# Fitting a minibinder to triosephosphate isomerase

The target is a bacterial triosephosphate isomerase: MNKARRPLIAGNWKMNHGGANACNLASAVKRTTAEFDKVDVVVCPPFTAIAWVAEELRGSAVQVGAQNVHPKDSGAFTGEVSASMLLDAGARWVILGHSERRAMFGETDTLVAEKTRVALDVGLRPIVCVGELLEEREKGQTLDVVKRQLNAFASILADKPGVGAIAYEPVWAIGTGKTAGPAEAQEVHAMIRARLREISAEVAEKTRILYGGSMKASNAEGLLACEDVDGGLIGGASLKAEDFAGIALAGQKLA

The starting design is an 88-residue minibinder: DVEEARRLLEELRELLERMLASRDLGEIFMYLAQMKARLPEFYRRVGRIEDVVERQDFYDELFVVMVEAQARLKRAMEEEARRGGGGR

Backbone model:
């Protein structure tokens, strides 16, 4: 981890804790991370819980994110949630282009770029996801795939250096117990930063690049020790405060 | 239910391995159909797991298996179209 950048530990709750228990988890995260002043901690609940979680976390250092956003501000988009609605609910971050959305809901590079632009314009901080499938990795296509995805939004992030973050999700490593080793993660993270540097040195140095594979308390120090791993986008381990705080502690120690 | 969910996931992974090894589009469709036939029981078993982290780990593993299966089918369909691409 480069100490010029603050570690960012973001918990993606996915489709969990969208009801009454959301505040219990948020309160526990606040308590267990209260002393971690060198790391940014974000929780990203489902839409239904954002306002409750934001109120629970009021006055704390723990920030709130959303898991998606619609690029229009209003209109005939039944079921969708706009960026201004997220801000009003208390979200300050938004996860964009997550592999589950790309795979299950057909989100394209173009749509991800549009959402990134809208998020930055209204003052939301995007966490934009990129990553390759196992077959693409086995064919040696990892860098080409990640570069294609990155090219859709990298210049947009450069307009406000350091406001957005990027999460690298080796899709084959999500939830399989097969995580990229530190060297494999570092290789792709370094390429992402090198591509950003082609656009500007400032966006390259200020953008936090998160590991979005299987990060847990047991492997977080090894991953976060890598020069270009600035944090994690945490799935299952974010669903219990002790597990999540263990990852945040690793960030705190290495900062 | 955790042991049953694990067994079903292992069956899904075996079917995926057969899809990856096969060069026959008909076989690939058949293996995908067998995978899909197991999904209702997998969801039923996983939904009963009380530990939210363990339950989410199963959902994440299923996502990976099914994404890779769909990618294999797509590639197989493209290969078959190339073999027949001069047809009338």
């Amino acid at each position: 981890m480069n100490k010029a950048r603050r570690p960012l530990i973001a918990g993606n709750w996915k489709m969990n804790h969208g009801g009454a228990n959301a505040c219990n988890l948020a309160s526990a995260v606040k308590r267990t991370t209260a002393e971690f002043d060198k790391v940014d901690v974000v929780v990203c609940p489902p839409f239904t819980a954002i306002a409750w979680v934001a109120e629970e976390l009021r006055g704390s250092a723990v920030q709130v994110g959303a898991q998606n956003v619609h690029p229009k501000d209003s209109g005939a988009f039944t079921g969708e949630v706009s960026a201004s609605m997220l801000l009003d609910a208390g979200a300050r971050w938004v996860i964009l282009g997550h592999s589950e959305r790309r795979a299950m809901f057909g989100e394209t590079d173009t749509l991800v770029a549009e959402k990134t632009r809208v998020a930055l314009d209204v003052g939301l901080r995007p966490i934009v996801c990129v990553g390759e499938l196992l077959e693409e990795r086995e064919k040696g296509q990892t860098l080409d795939v990640v570069k294609r995805q990155l090219n859709a939004f990298a210049s947009i992030l450069a307009d406000k250096p350091g406001v957005g973050a990027i999460a690298y999700e080796p899709v084959w490593a999500i939830g399989t117990g097969k995580t990229a080793g530190p060297a494999e993660a570092q290789e792709v993270h370094a390429m992402i930063r090198a591509r950003l540097r082609e656009i500007s040195a400032e966006v390259a140095e200020k953008t936090r690049i998160l590991y979005g594979g299987s990060m847990k308390a047991s492997n977080a120090e090894g991953l976060l020790a890598c020069e270009d791993v600035d944090g994690g986008l945490i799935g299952g381990a974010s669903l219990k405060a002790e597990d999540f705080a263990g990852i945040a502690l690793a960030g705190q120690k290495l900062a | 239910d955790v042991e049953e969910a694990r067994r079903l996931l292992e069956e899904l992974r075996e079917l995926l391995e057969r899809m990856l090894a096969s060069r026959d589009l008909g076989e690939i469709f058949m293996y995908l159909a067998q995978m899909k036939a197991r999904l209702p029981e997998f969801y039923r078993r996983v939904g009963r797991i009380e530990d939210v982290v363990e339950r989410q780990d199963f959902y994440d593993e299923l996502f990976v298996v099914m994404v890779e299966a769909q990618a294999r089918l797509k590639r197989a369909m493209e290969e078959e179209a190339r073999r027949g691409g001069g047809g009338r």

The binder lays helix 3 across the target. Near the start of this helix, binder D51, V52, V53 and Q56 meet target N16, G236, L239 and K240. In the middle, binder D60 pairs with target K14, F63 rests against S99, E100, A103 and M104, and E61 and V64 face the W172–T176 loop. Farther along, binder V67, E68 and R75 reach target L133–E135.

All structures and binding outcomes here are computed, and none has been checked by experiment. Each variant is built on and compared with the template, the best design so far.

## Along helix 3

Problem: What happens when Q56T shortens one polar side chain and E68L makes another hydrophobic?

Solution: The variant is predicted to bind far worse. T56 stays against target G236 and L239 but loses the hydrogen bond to N16. L68 still touches target L134, yet leaves L133 and cannot hydrogen bond to the L134 backbone. Either lost bond could contribute.

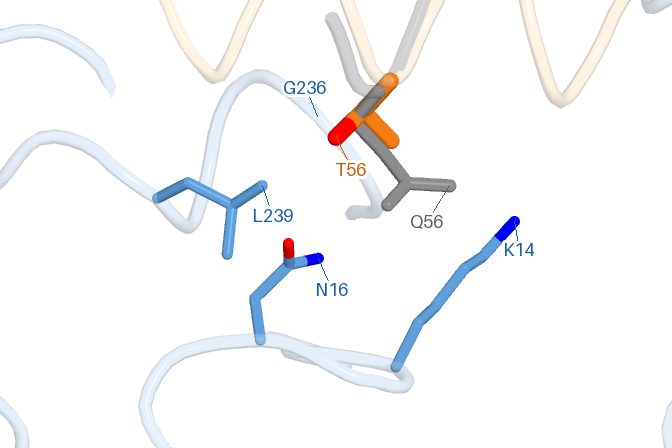
Q56T near target K14, N16, G236 and L239, with the old side chain gray, the new one orange and target residues blue. Only one of the repeated predictions is pictured each time, with dashes for its possible hydrogen bonds; the text goes by what most predictions agree on, which may be fewer bonds.

Problem: How do two aromatic rings, V67F and R75H, fare?

Solution: Predicted binding is worse. F67 adds target A103 to valine's contact with L133, but H75 only grazes E135, where arginine forms a salt bridge. Giving up that pairing with little in return may outweigh the added packing.

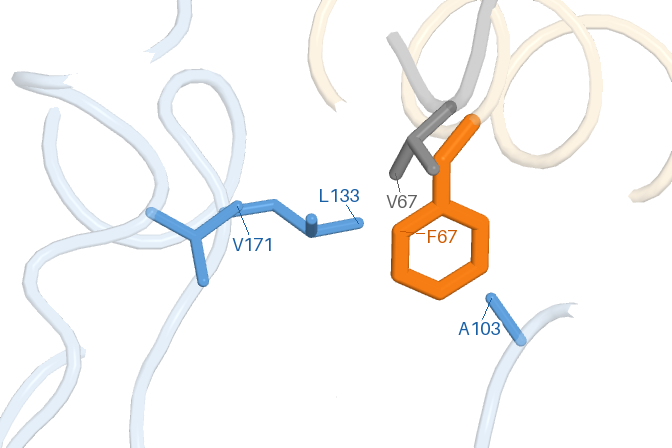
V67F beside target A103, L133 and V171.

Problem: What follows from moving a negative charge with Q56D and E61V?

Solution: The design is predicted to bind far worse. D56 keeps the hydrogen bond to target N16 but loses G236, while V61 keeps G175 and loses T176. Preserving that bond is thus not enough here, and glutamine's length or neutrality may matter too.

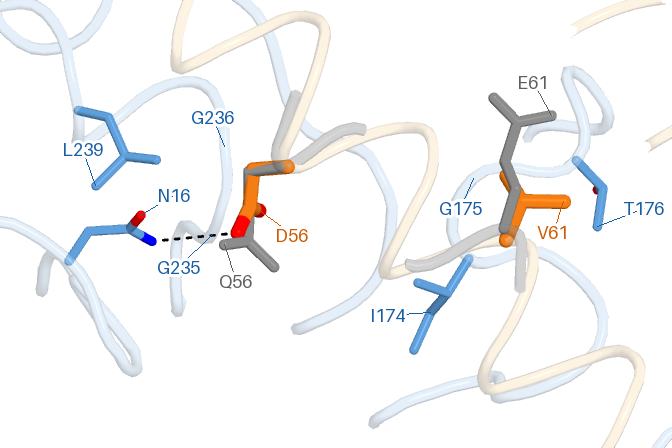
Q56D and E61V with target N16, G175, T176, G236 and L239.

Problem: What about the neighboring changes V67Y and E68N?

Solution: This pair is predicted to bind better and becomes the template. Y67 spans target A103 and L133. N68 hydrogen bonds to the backbone of V171 as well as L134, plausibly because an amide can both donate and accept. Helix 1 also gains contacts: binder R13 bonds to the target I174 backbone, L16 touches I174, and L20 meets L134. The two changes share the credit.

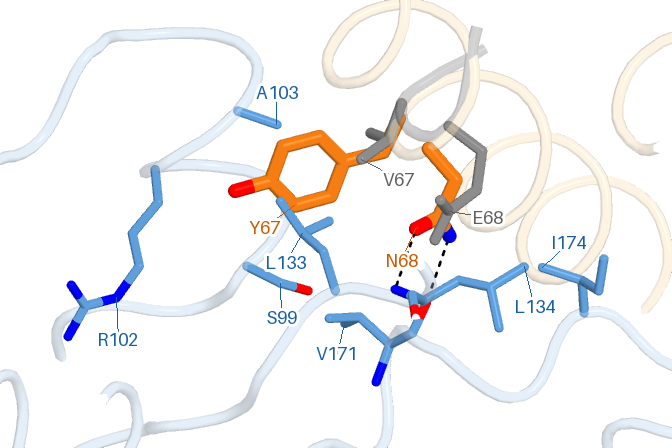
V67Y and E68N among target A103, L133, L134 and V171.

Problem: How does this template respond to a longer acid, D60E, and a flexible chain, Y67M?

Solution: Binding is predicted to be far worse. E60 keeps the salt bridge to target K14, and M67 touches A103, L133 and V171. However, binder N68 loses its bond to V171 and binder L16 leaves I174, suggesting that the new side chains disturb the surrounding fit.

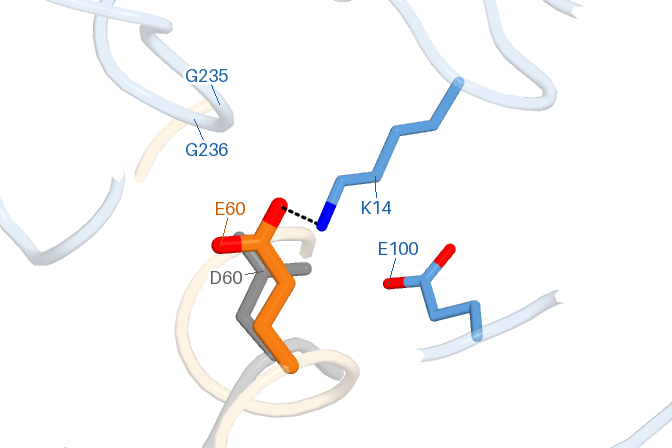
D60E near target K14 and E100.

## Around target L133 to E135

Problem: What is the effect of replacing two arginines through R72F and R75E?

Solution: The variant is predicted to bind worse. Both template arginines form salt bridges with target E135. F72 merely leans on that residue and E75 scarcely reaches K139, so leaving E135 without a charged partner is a likely cost.

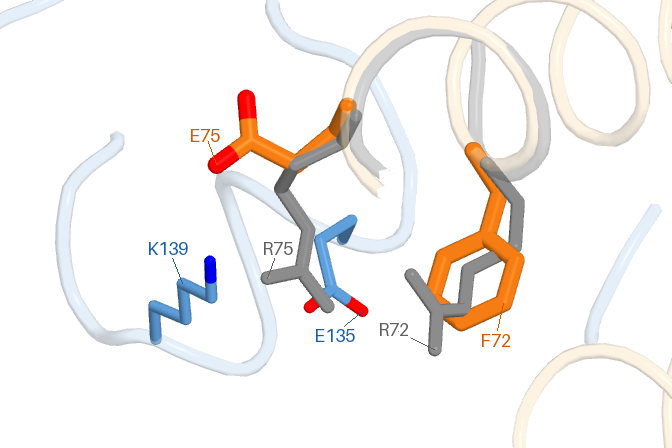
R72F and R75E facing target E135 and K139.

Problem: Suppose Y67I is combined with a return to glutamate, N68E?

Solution: Predicted binding comes out worse. I67 contacts target A103, L133 and V171, while E68 bonds to the backbone of L134 and E135 instead of L134 and V171. Binder R13, L16 and L20 lose their contacts, hinting that N68 helps seat helix 1, though Y67I could be involved.

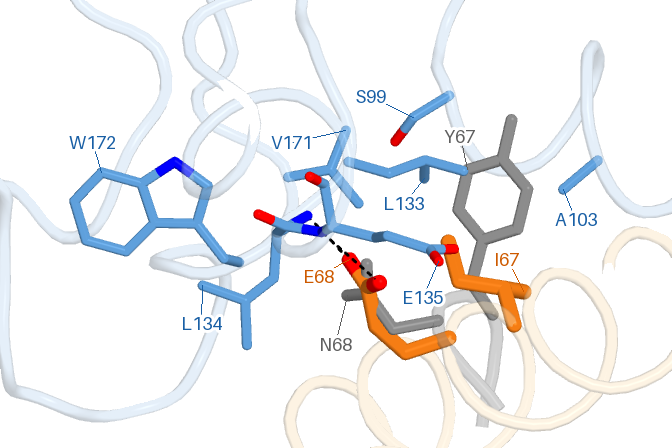
Y67I and N68E with target A103, L133, L134, E135 and V171.

Problem: How does R75E fare alongside L16W in helix 1?

Solution: The pair is predicted to bind worse. E75 forms a salt bridge with target K139 but sits near the equally negative E135. Bulky W16 contacts target L134 instead of I174, and binder R13 and L20 lose their holds on those residues. Repulsion and crowding are both plausible causes.

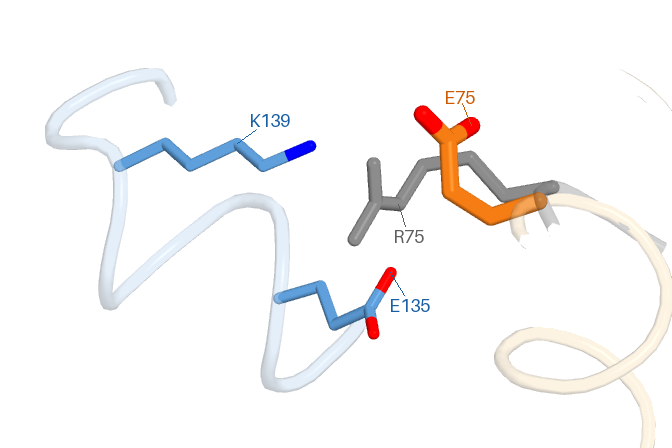
R75E near target E135 and K139.

## The two ends of the site

Problem: What comes of adding a charge with V53K and removing a hydroxyl with Y67F?

Solution: Far worse binding is predicted. K53 trades target L239 for A237 and places a lysine beside K240. F67 retains the tyrosine's partners, but binder V52 loses L239, and binder R13 and L16 lose I174. The lysine seems the likelier culprit, since it disrupts a hydrophobic contact.

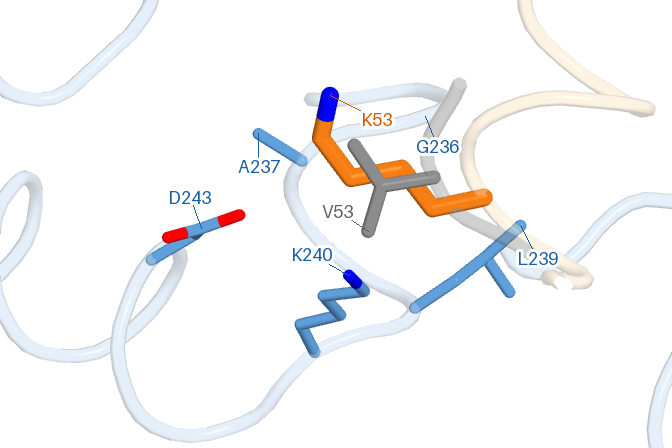
V53K among target G236, A237, L239 and K240.

Problem: What if one side chain shrinks, V53A, while another grows, N68F?

Solution: The variant is predicted to bind far worse. A53 no longer reaches target L239. F68 spreads over target L133, L134, E135 and G175 but cannot make asparagine's backbone hydrogen bonds, and binder L16 and L20 lose their contacts. The broader packing apparently fails to cover these losses.

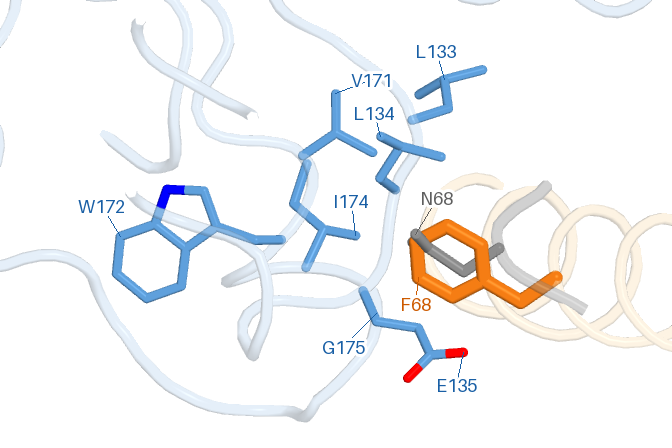
N68F with target L133, L134, E135, V171 and G175.

Problem: How do the conservative changes L20I and D51E compare with the template?

Solution: Predicted binding is about the same, so the template stays. I20 touches target L134 as leucine does. E51, in the loop before helix 3, gives up the salt bridge to target K240 and only brushes it, suggesting that this pairing contributes little.

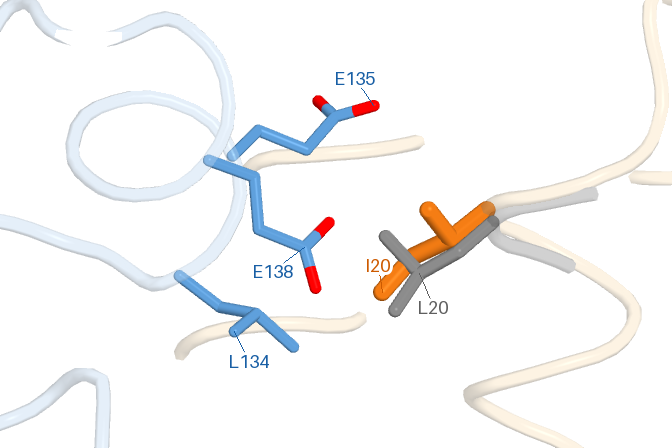
L20I near target L134 and E135.

Problem: What happens with a shorter acid, E61D, and a large ring, R75W?

Solution: The variant is predicted to bind better, and both changes enter the template. Neither E61 nor D61 makes a lasting target contact here. W75 exchanges the E135 salt bridge for packing across target L133, E135 and E136, and removes a positive charge near K139. That broad surface may explain the gain, but an indirect effect of D61 remains possible.

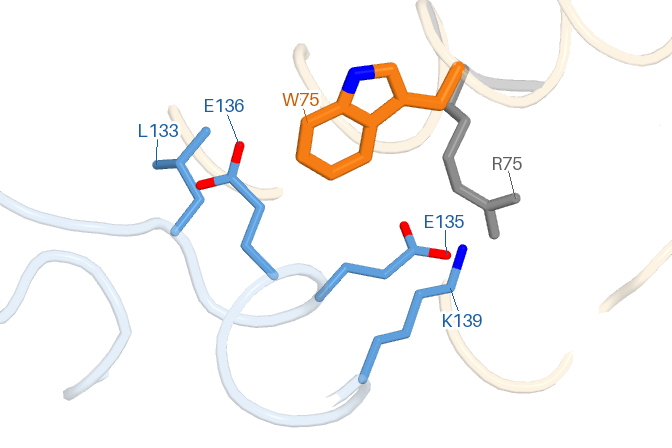
R75W beside target L133, E135, E136 and K139.

Problem: How does extra hydrophobic bulk from L20F and V65I play out?

Solution: The design is predicted to bind worse. F20 adds target E135 to its L134 contact, and I65 meets G175. Meanwhile, binder R13 shifts its backbone hydrogen bond from I174 to G175, and binder L16 loses I174. The larger side chains may nudge helix 1 out of register with this loop.

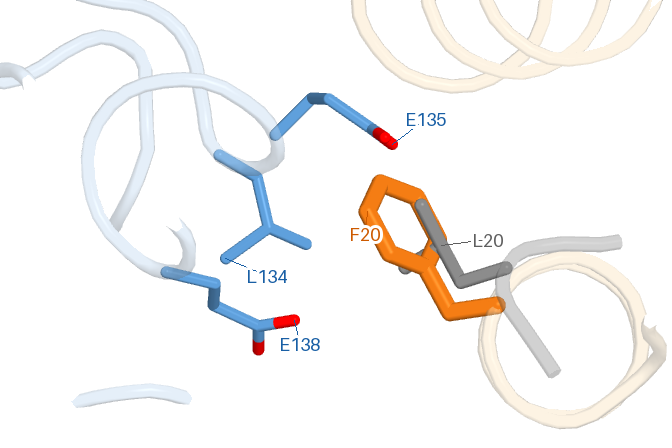
L20F near target L134, E135 and E138.

## Helix 3 and its neighbors

Problem: What results from restoring two starting residues with Y67V and W75R?

Solution: Binding is predicted to be essentially unchanged, and the template is kept. V67 touches only target L133, giving up A103 and V171, while R75 recovers its E135 salt bridge. The rings thus look dispensable as a pair, which draws attention to the retained N68 and D61.

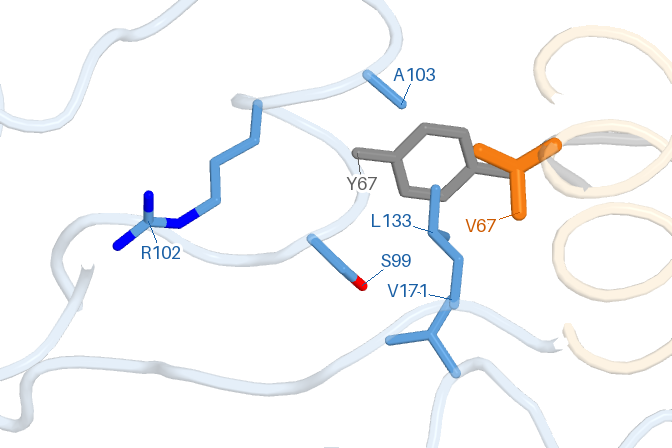
Y67V beside target A103, L133 and V171.

Problem: What do Q34E in helix 2 and V52I in helix 3 do?

Solution: The variant is predicted to bind about as well as the template, which stays. Position 34 has no persistent target contact before or after. I52 adds target N16 and H17 to L239 and K240, but binder V53 loses L239, so the gain and loss may cancel.

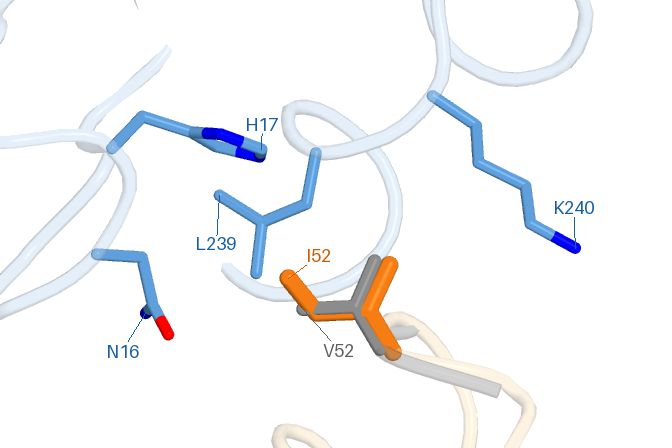
V52I with target N16, H17, L239 and K240.

Problem: How does W75R fare when paired with the polar change V53Q?

Solution: Predicted binding is far worse. Q53 gains a hydrogen bond to target D243 but abandons L239, and binder V52 loses K240. R75 forms salt bridges with target E135 and E136. Since W75R is tolerated alongside Y67V, V53Q is the stronger suspect; like lysine and alanine here, glutamine misses L239.

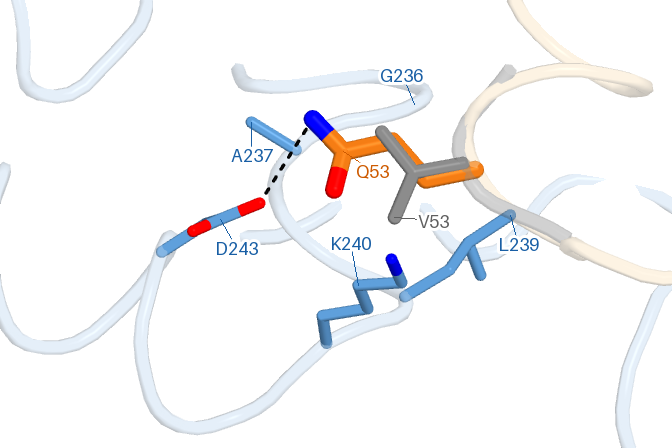
V53Q among target G236, A237, L239, K240 and D243.

Problem: What is the outcome of D60E together with an added hydroxyl, F63Y?

Solution: The pair is predicted to bind far worse. E60 keeps the salt bridge to target K14. Y63 retains phenylalanine's packing and adds hydrogen bonds to S99 and the E100 backbone. These contacts do not explain the drop. Both variants containing D60E fare far worse, so the longer acid is suspect, although it is never tested alone.

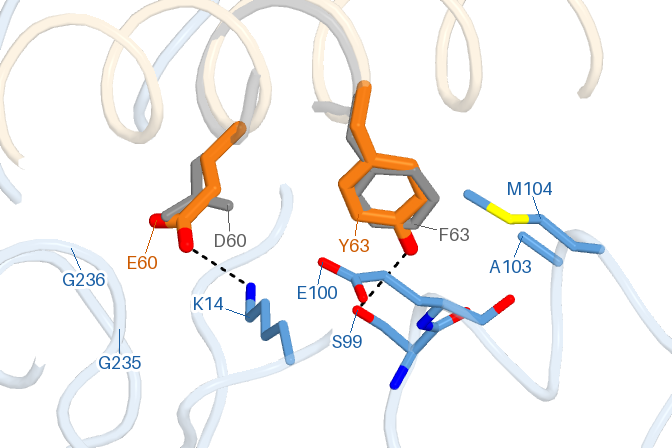
D60E and F63Y with target K14, S99, E100, A103 and M104.

## What the target wants

The best design carries E61D, V67Y, E68N and R75W, and is predicted to bind far better than the start, with a confidently modelled interface: DVEEARRLLEELRELLERMLASRDLGEIFMYLAQMKARLPEFYRRVGRIEDVVERQDFYDDLFVVMYNAQARLKWAMEEEARRGGGGR

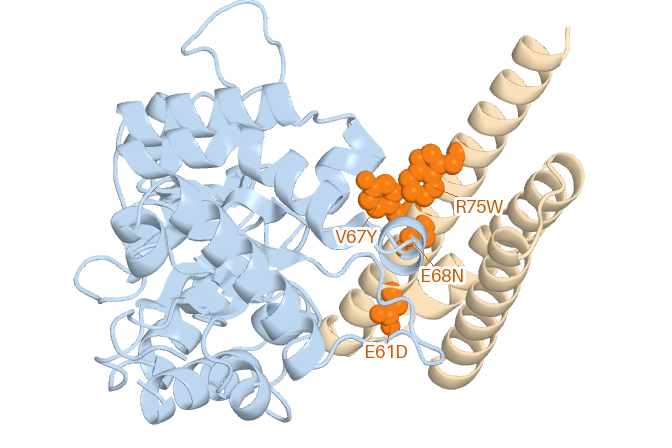
The final complex, with the target pale blue, the binder pale orange and side chains that differ from the start as orange spheres.

Since changes always come in pairs, preferences at single positions are inferences. The predictions favor a compact hydrophobic valine at binder position 53 against target L239, glutamine at 56 reaching N16 and G236, and a short aspartate at 60 paired with K14. F63 covers target S99, E100, A103 and M104. At 68 they favor asparagine, whose amide bonds to the L134 and V171 backbones, with binder R13, L16 and L20 holding target I174 and L134 nearby.

Binder positions 67 and 75 allow more freedom: tyrosine with tryptophan and valine with arginine fare alike in the predictions. The best design also keeps D61, whose role is unclear, and salt bridges from binder E17, D57 and R72 to target K178, K216 and E135, respectively.

The predictions argue against polar or tiny residues at 53, shortening 56, lengthening 60, hydrophobic residues at 68, an acid at 75, and extra bulk at 16 or 20. A new contact tends to bring no predicted benefit when it displaces those around it.